The target is a universal stress protein family protein.

Target sequence: MKEGSAMTPLPSHPRRDRAPRLARAGLVRPVAAVLTDRIDDLAVAETAARMALPRRVPLLLIAVMPPDIHRQGDGPLSAPLRAVLARVMPRIGPHATGYIPEVFHLPSGRGSRLAAAGELLALAARHRAPDVVAARSGPEGLDAFTLIEAASLRGGQSVHTVAPAAWVPLRSPSP

Starting binder: MKKEILKELIEKYIKIYNEYKSSGSDDEEGYLKFFEKKEDLLMKFADKFDDDELKVLFVFFFNNPDKRDEVIKIVLESE

Predicted structure:
Amino acid sequence: MKEGSAMTPLPSHPRRDRAPRLARAGLVRPVAAVLTDRIDDLAVAETAARMALPRRVPLLLIAVMPPDIHRQGDGPLSAPLRAVLARVMPRIGPHATGYIPEVFHLPSGRGSRLAAAGELLALAARHRAPDVVAARSGPEGLDAFTLIEAASLRGGQSVHTVAPAAWVPLRSPSP
Amino acid sequence: MKKEILKELIEKYIKIYNEYKSSGSDDEEGYLKFFEKKEDLLMKFADKFDDDELKVLFVFFFNNPDKRDEVIKIVLESE
Repeated sequence: MKEGSAMTPLPSHPRRDRAPRLARAGLVRPVAAVLTDRIDDLAVAETAARMALPRRVPLLLIAVMPPDIHRQGDGPLSAPLRAVLARVMPRIGPHATGYIPEVFHLPSGRGSRLAAAGELLALAARHRAPDVVAARSGPEGLDAFTLIEAASLRGGQSVHTVAPAAWVPLRSPSP
Repeated sequence: MKKEILKELIEKYIKIYNEYKSSGSDDEEGYLKFFEKKEDLLMKFADKFDDDELKVLFVFFFNNPDKRDEVIKIVLESE
């Protein structure tokens, strides 16, 4: 190992290994919802909310976005993220404890077929989210089957698939 | 100071939240209006906080206005 360059593979982005404030404070174990700007997003979010409600934990709302080829990055108040959230929030918002917005840009290069899923699951793991809800179909590399395979290889996370026809209303037992 | 800015933000959020709860419009459309007002409020203060701090504010502001002291503590956490 030489001083001139990073020898050990580090994240290509300087802050990818840093845990969010909520995770460092030990306050939450959110249920993650993978939102891909598709009709299934409502069912995905509702399923995640139903899992989170009895646990009194927030949702981790991961908005999947096209590759960030312009390196603009999207923060929690970006217009694309707000649009995705506005589609699901009226249904889930009145009943949720809270939510953590995240943006996940699809990789721009050709990695292994599990690369995108692995990176998304790593994002969820940084938030200490053991459960990830996703639709059966999705962008290449992020369908439920691929996510399940990646989670099995990583360990420590469970992927839950959503069947829109089997959706159960968000209303849970009264407090 | 950042603490004073955060307190101002929290006070404005509590006002928006109380207006929503008193409106009687707790259906999906009513919630969407509240959600948009909250986002607009956070956008006005966005240059005062980094993304990680904004995410904390999202979690605690969503349905937890009584958690203001905890929000202040977490957002002002120093390394």

All structures here are modeled, and every effect on binding is a prediction drawn from them rather than a measurement.

## E53Q + F60K

What happens with E53Q + F60K, both in the binder's third helix? E53 forms a salt bridge with the target's R21, and F60 rests against the target's L22.

Predicted binding is much weaker, and the model cannot place the variant reliably. Glutamine gives up the charge that pairs with arginine, while lysine brings a charge next to a hydrophobic leucine. Either could be responsible. The starting binder remains the template, the best design so far, on which each variant is built.

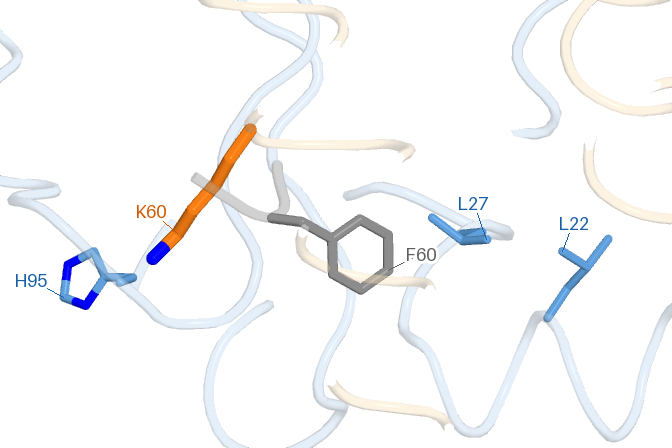
F60K near target L22, L27 and H95, with the old side chain in gray, the new one in orange and target residues in blue. Throughout, dashed lines are the polar contacts of just the one model drawn; a bond that most other predictions lack is treated as absent in the text.

## K55I + E77L

How does K55I + E77L fare? K55, in helix 3, touches the target's P76, I100 and P101 and pairs with its E102. The binder's loop residue E77 only grazes target R21 and R24.

The calculation disfavors the pair. I55 keeps only I100, the new leucine remains peripheral, and binder D52 loses its polar bonds to R21. A short, uncharged side chain at 55 probably lacks the reach and charge this site suits.

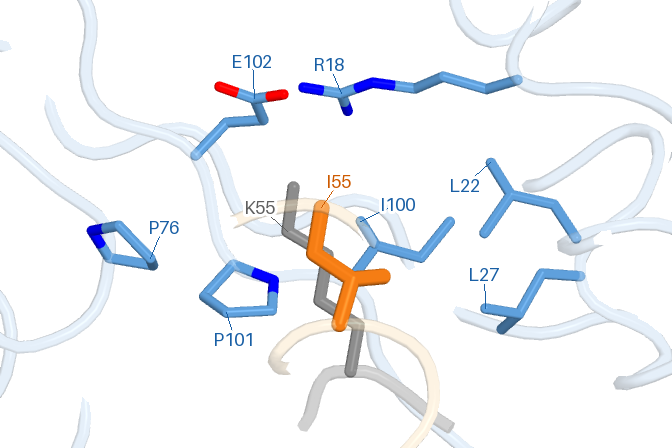
K55I with target P76, I100, P101 and E102.

## D52E + K55I

What about D52E + K55I? Besides replacing the same lysine, this lengthens helix 3's D52, which touches target P20, pairs with R21 and hydrogen-bonds to R21's backbone.

This variant is also a poorer predicted binder. E52 keeps the salt bridge but loses the backbone bond and P20, binder E53 lets go of R21, and I55 again reaches only I100. K55I is a suspect in both setbacks, though it is never tested alone.

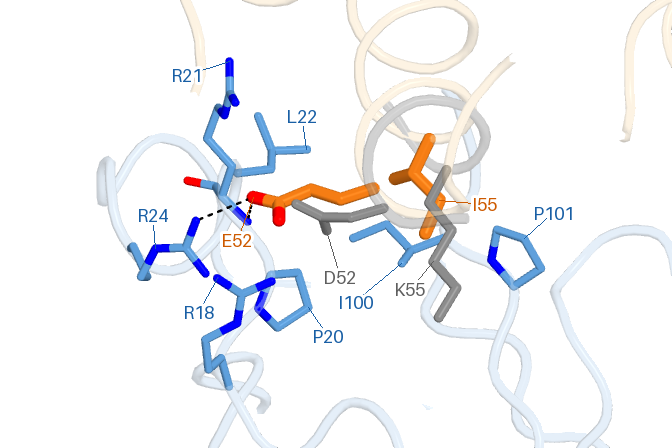
D52E + K55I with target P20, R21, I100 and P101.

## F35Y + F60W

What do the larger aromatics of F35Y + F60W do? F35, in helix 2, nestles among the target's L85, M89 and Y99, while F60 meets its L22.

Predicted binding hardly changes, so the template stays. Y35 retains only M89, W60 makes no lasting contact, and binder N63 picks up target T97. The contacts do not explain why these losses cost so little.

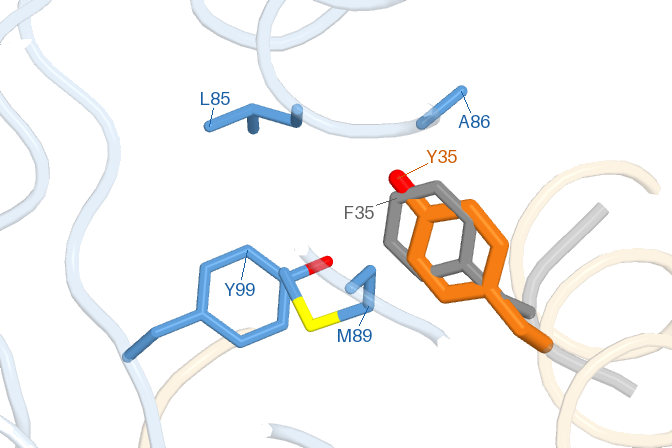
F35Y with target L85, A86, M89 and Y99.

## E53D + I74V

Does shortening two side chains with E53D + I74V matter? E53 pairs with target R21, and I74, in helix 4, lies against R21 and L27.

The calculation is essentially indifferent, and neither mutation is kept. D53 preserves the salt bridge and V74 touches the same residues as isoleucine. Retaining the charge at 53 and the hydrophobic character at 74 seems to be enough here.

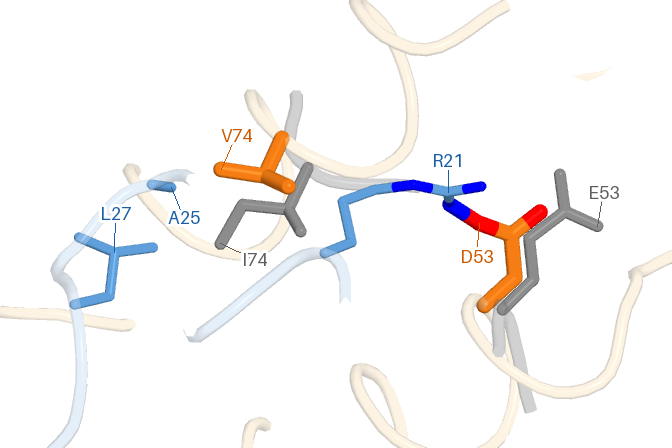
E53D + I74V with target R21, A25 and L27.

## K55R

What follows from K55R alone? The lysine spans target P76, I100 and P101 and forms a salt bridge with E102.

The mutation is expected to help, and it enters the template. Arginine keeps those interactions, lies against E102 as well, and adds a hydrogen bond to the backbone of P101. Its broad guanidinium group can probably serve the acid and the strand's backbone at once.

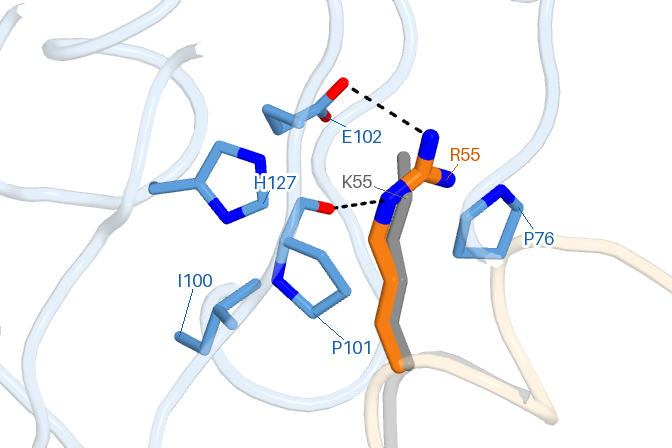
K55R with target P76, I100, P101 and E102.

## L42I

How does L42I, a swap between isomers in helix 2, turn out? L42 leans on L77 in a target loop.

Predicted binding is weaker, so leucine stays. I42 still touches L77, leaving no obvious explanation in the contacts. Isoleucine branches closer to the backbone and may fit this helical position less comfortably.

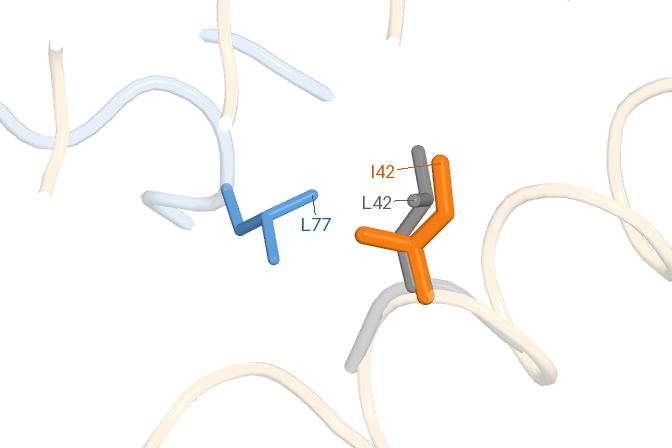
L42I beside target L77.

## M43E + E79D

What comes of M43E + E79D? M43, in helix 2, also touches target L77, whereas E79, at the binder's C-terminus, has no persistent partner on the target.

The calculation favors this variant, which becomes the template. E43 trades L77 for a salt bridge with target R82, and binder E36 now pairs with R82 too. D79 remains unengaged. Extra negative charge around the arginine is the likelier cause, although the mutations are not separated.

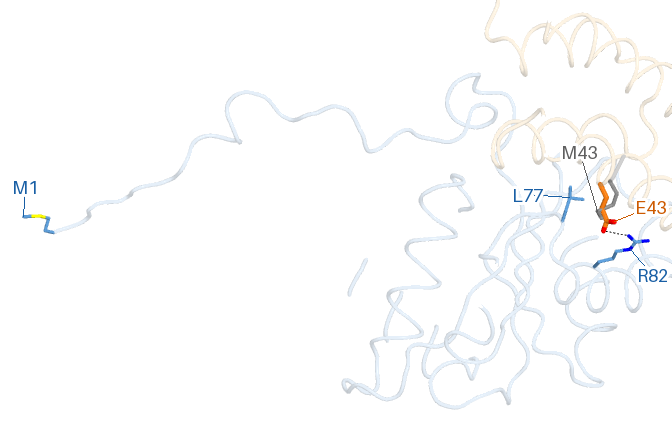
M43E with target L77 and R82.

## E36G

What is the effect of E36G in helix 2? E36 holds target R82 through both its acidic side chain and a hydrogen bond from its own backbone.

It is expected to hurt badly and is discarded. No dependable bound arrangement emerges. Glycine removes the salt bridge and tends to loosen helices, so it may disturb the whole stretch facing R82.

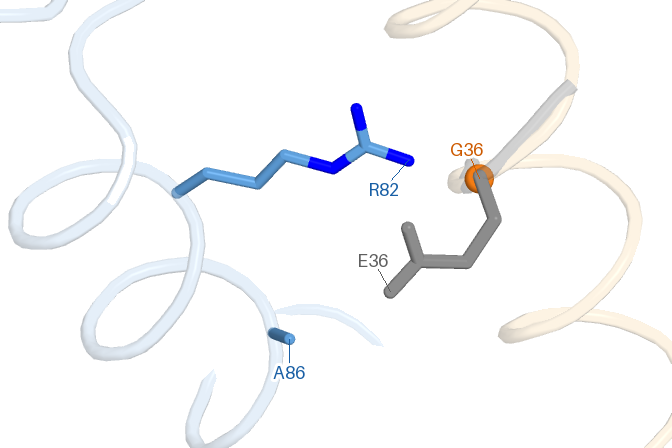
E36G laid onto the earlier design's pose, with target R82 and A86.

## L32V + L54A

Where does L32V + L54A lead? L32, in helix 2, sits against target P90, and L54, in helix 3, covers target P76 and L77.

The result is a far poorer predicted binder whose position on the target is uncertain. Both replacements are smaller and plausibly leave hydrophobic gaps, but the damage cannot be assigned to either one. The template keeps both leucines.

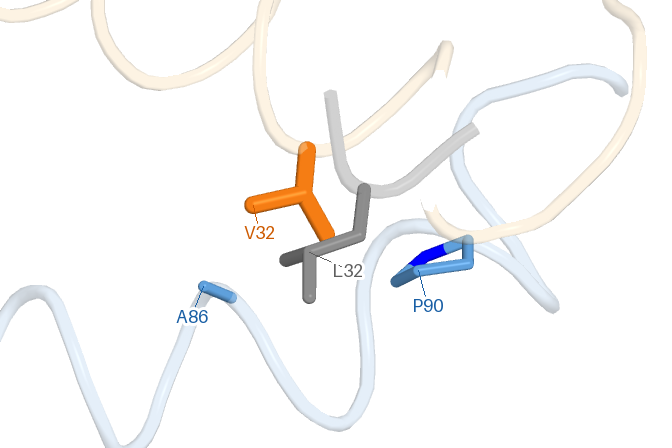
L32V with target A86 and P90.

## V59F + I74V

And V59F + I74V? V59, in helix 3, touches target L22 and I100, and in this template I74 touches target L27.

Predicted binding is much stronger, and both mutations are carried forward. The binder settles into a different position, with F59 against the target's R56, V57, P58, T97 and G98. V74 meets R21 and L22, and its backbone hydrogen-bonds to R21. Elsewhere, binder F35 gains Y99, D52 gains I100 and E53 gains L22, while L42 leaves L77.

The large ring probably fills a site that valine cannot reach. The earlier variant containing I74V made little difference, which also points toward F59, but neither mutation is isolated.

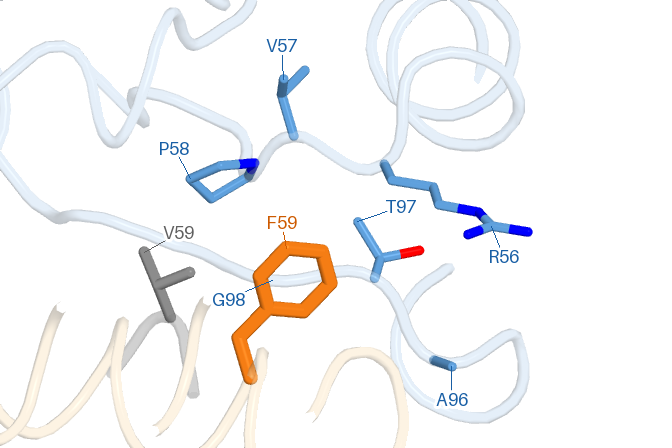
V59F with target R56, V57, P58, T97 and G98, the old binder laid onto the new pose.

## I10V + D26I

How does I10V + D26I compare, at positions with little target contact? I10, in helix 1, has no regular partner there, and the loop residue D26 just brushes target P94.

The calculation strongly disfavors it, so the template is unchanged. Neither new residue engages the target, yet the binder moves: its F35, D52 and E53 lose their newly gained contacts, and L42 returns to target L77. An indirect effect on the binder's core or loop shape is possible, but the contacts do not settle the cause.

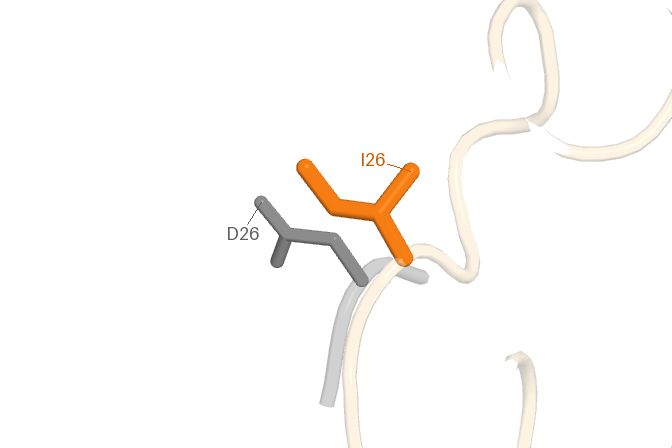
D26I, with no target residue near enough to be drawn.

## E39M

What does E39M do in helix 2? In the current template, E39 lies against target Y99 and hydrogen-bonds to it.

Predicted binding is far weaker, and the mutation is dropped. M39 touches R82 instead, and the binder slides, giving up the contacts of F35 with target Y99, D52 with I100 and E53 with L22. Methionine is a poor hydrogen-bond partner, suggesting that the bond to Y99 helps hold the template in place.

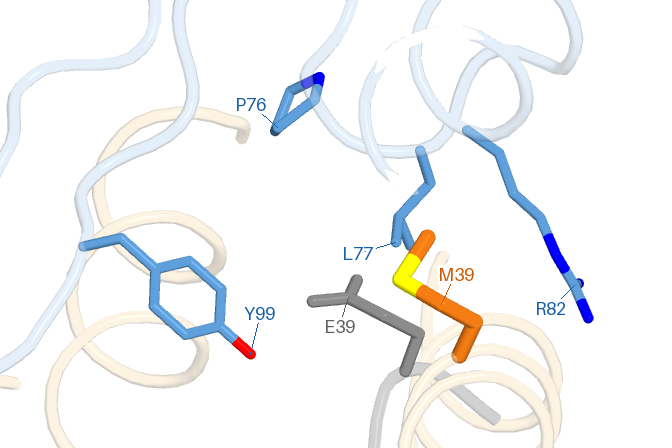
E39M with target L77, R82 and Y99.

## E39M + V56I

What if the change is E39M + V56I? E39 again starts out bonded to target Y99, while V56, in helix 3, sits among the target's L22, V28 and I100.

This too is a much poorer predicted binder and is set aside. The binder is again displaced, with M39 on target R82 and I56 on R21 and L22, away from V28 and I100. E39M alone produces a large loss, so V56I's own effect is unclear, beyond failing to compensate.

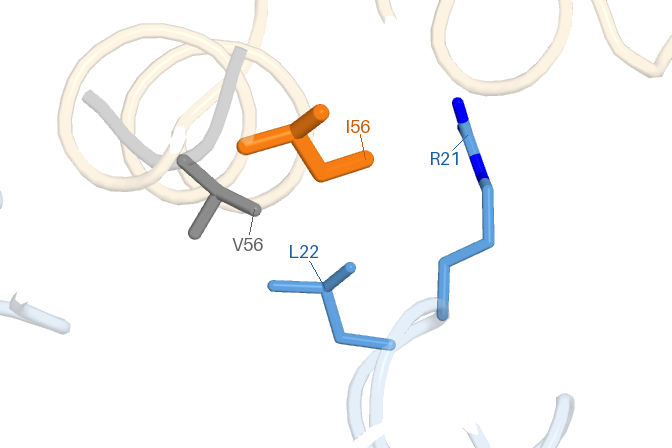
V56I with target R21 and L22, the old binder laid onto the new pose.

## N64P

How does N64P play out in the loop after helix 3? In this template, N64 makes no consistent contact with the target.

The mutation is expected to hurt severely and is not kept. P64 makes no contact either, but the binder repositions, breaking the salt bridge from its E36 to target R82 and the hydrogen bond from its E39 to Y99. Proline restricts the backbone and may distort the turn between helices.

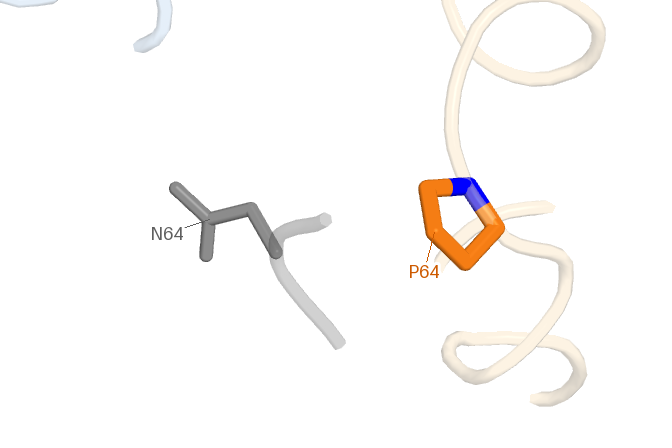
N64P, with the old binder laid onto the new pose and no target residue close enough to show.

## What the predictions favor

The best design carries M43E + K55R + V59F + I74V + E79D. It is a far better predicted binder than the start, with a confidently modeled interface.

Final binder: MKKEILKELIEKYIKIYNEYKSSGSDDEEGYLKFFEKKEDLLEKFADKFDDDELRVLFFFFFNNPDKRDEVIKVVLESD

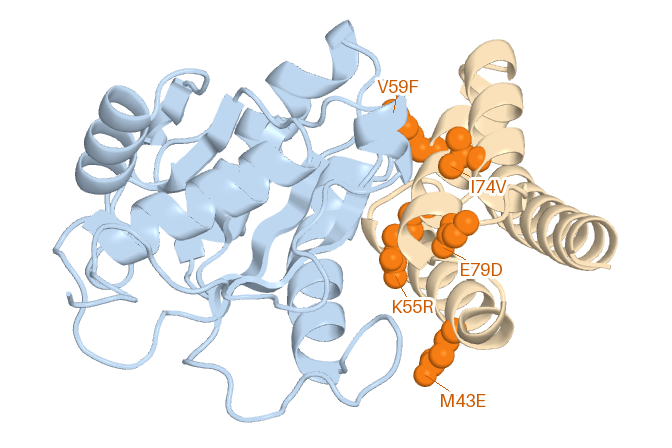
The whole final complex, with the target in pale blue, the binder in pale orange and side chains that differ from the start as orange spheres.

On binder helix 2, the predictions favor hydrophobic side chains at Y31, L32 and F35, facing the target helix around A86, M89 and P90. They favor acids opposite the target's arginines: E28 at R91, and E36, D40 and E43 around R82. Position 39 needs a hydrogen-bond partner for target Y99, which glutamate supplies.

On helix 3, the favored residues are an aromatic at 59, against the target's R56 to P58, T97 and G98, and arginine at 55, which ends up along Y99 and P101. The small hydrophobic V56 fits among target L22, V28 and I100. Binder V71 and V74 also cover L22, while the acids at 53 and 79 pair with target R21.

The predictions argue against glycine at 36, methionine at 39, isoleucine at 42 and proline at 64. Paired mutations give less certain warnings against shrinking L32 and L54, placing isoleucine at 55, or neutralizing 53 while adding charge at 60. Positions away from the interface also need care, since changing them can unseat the binder in the models.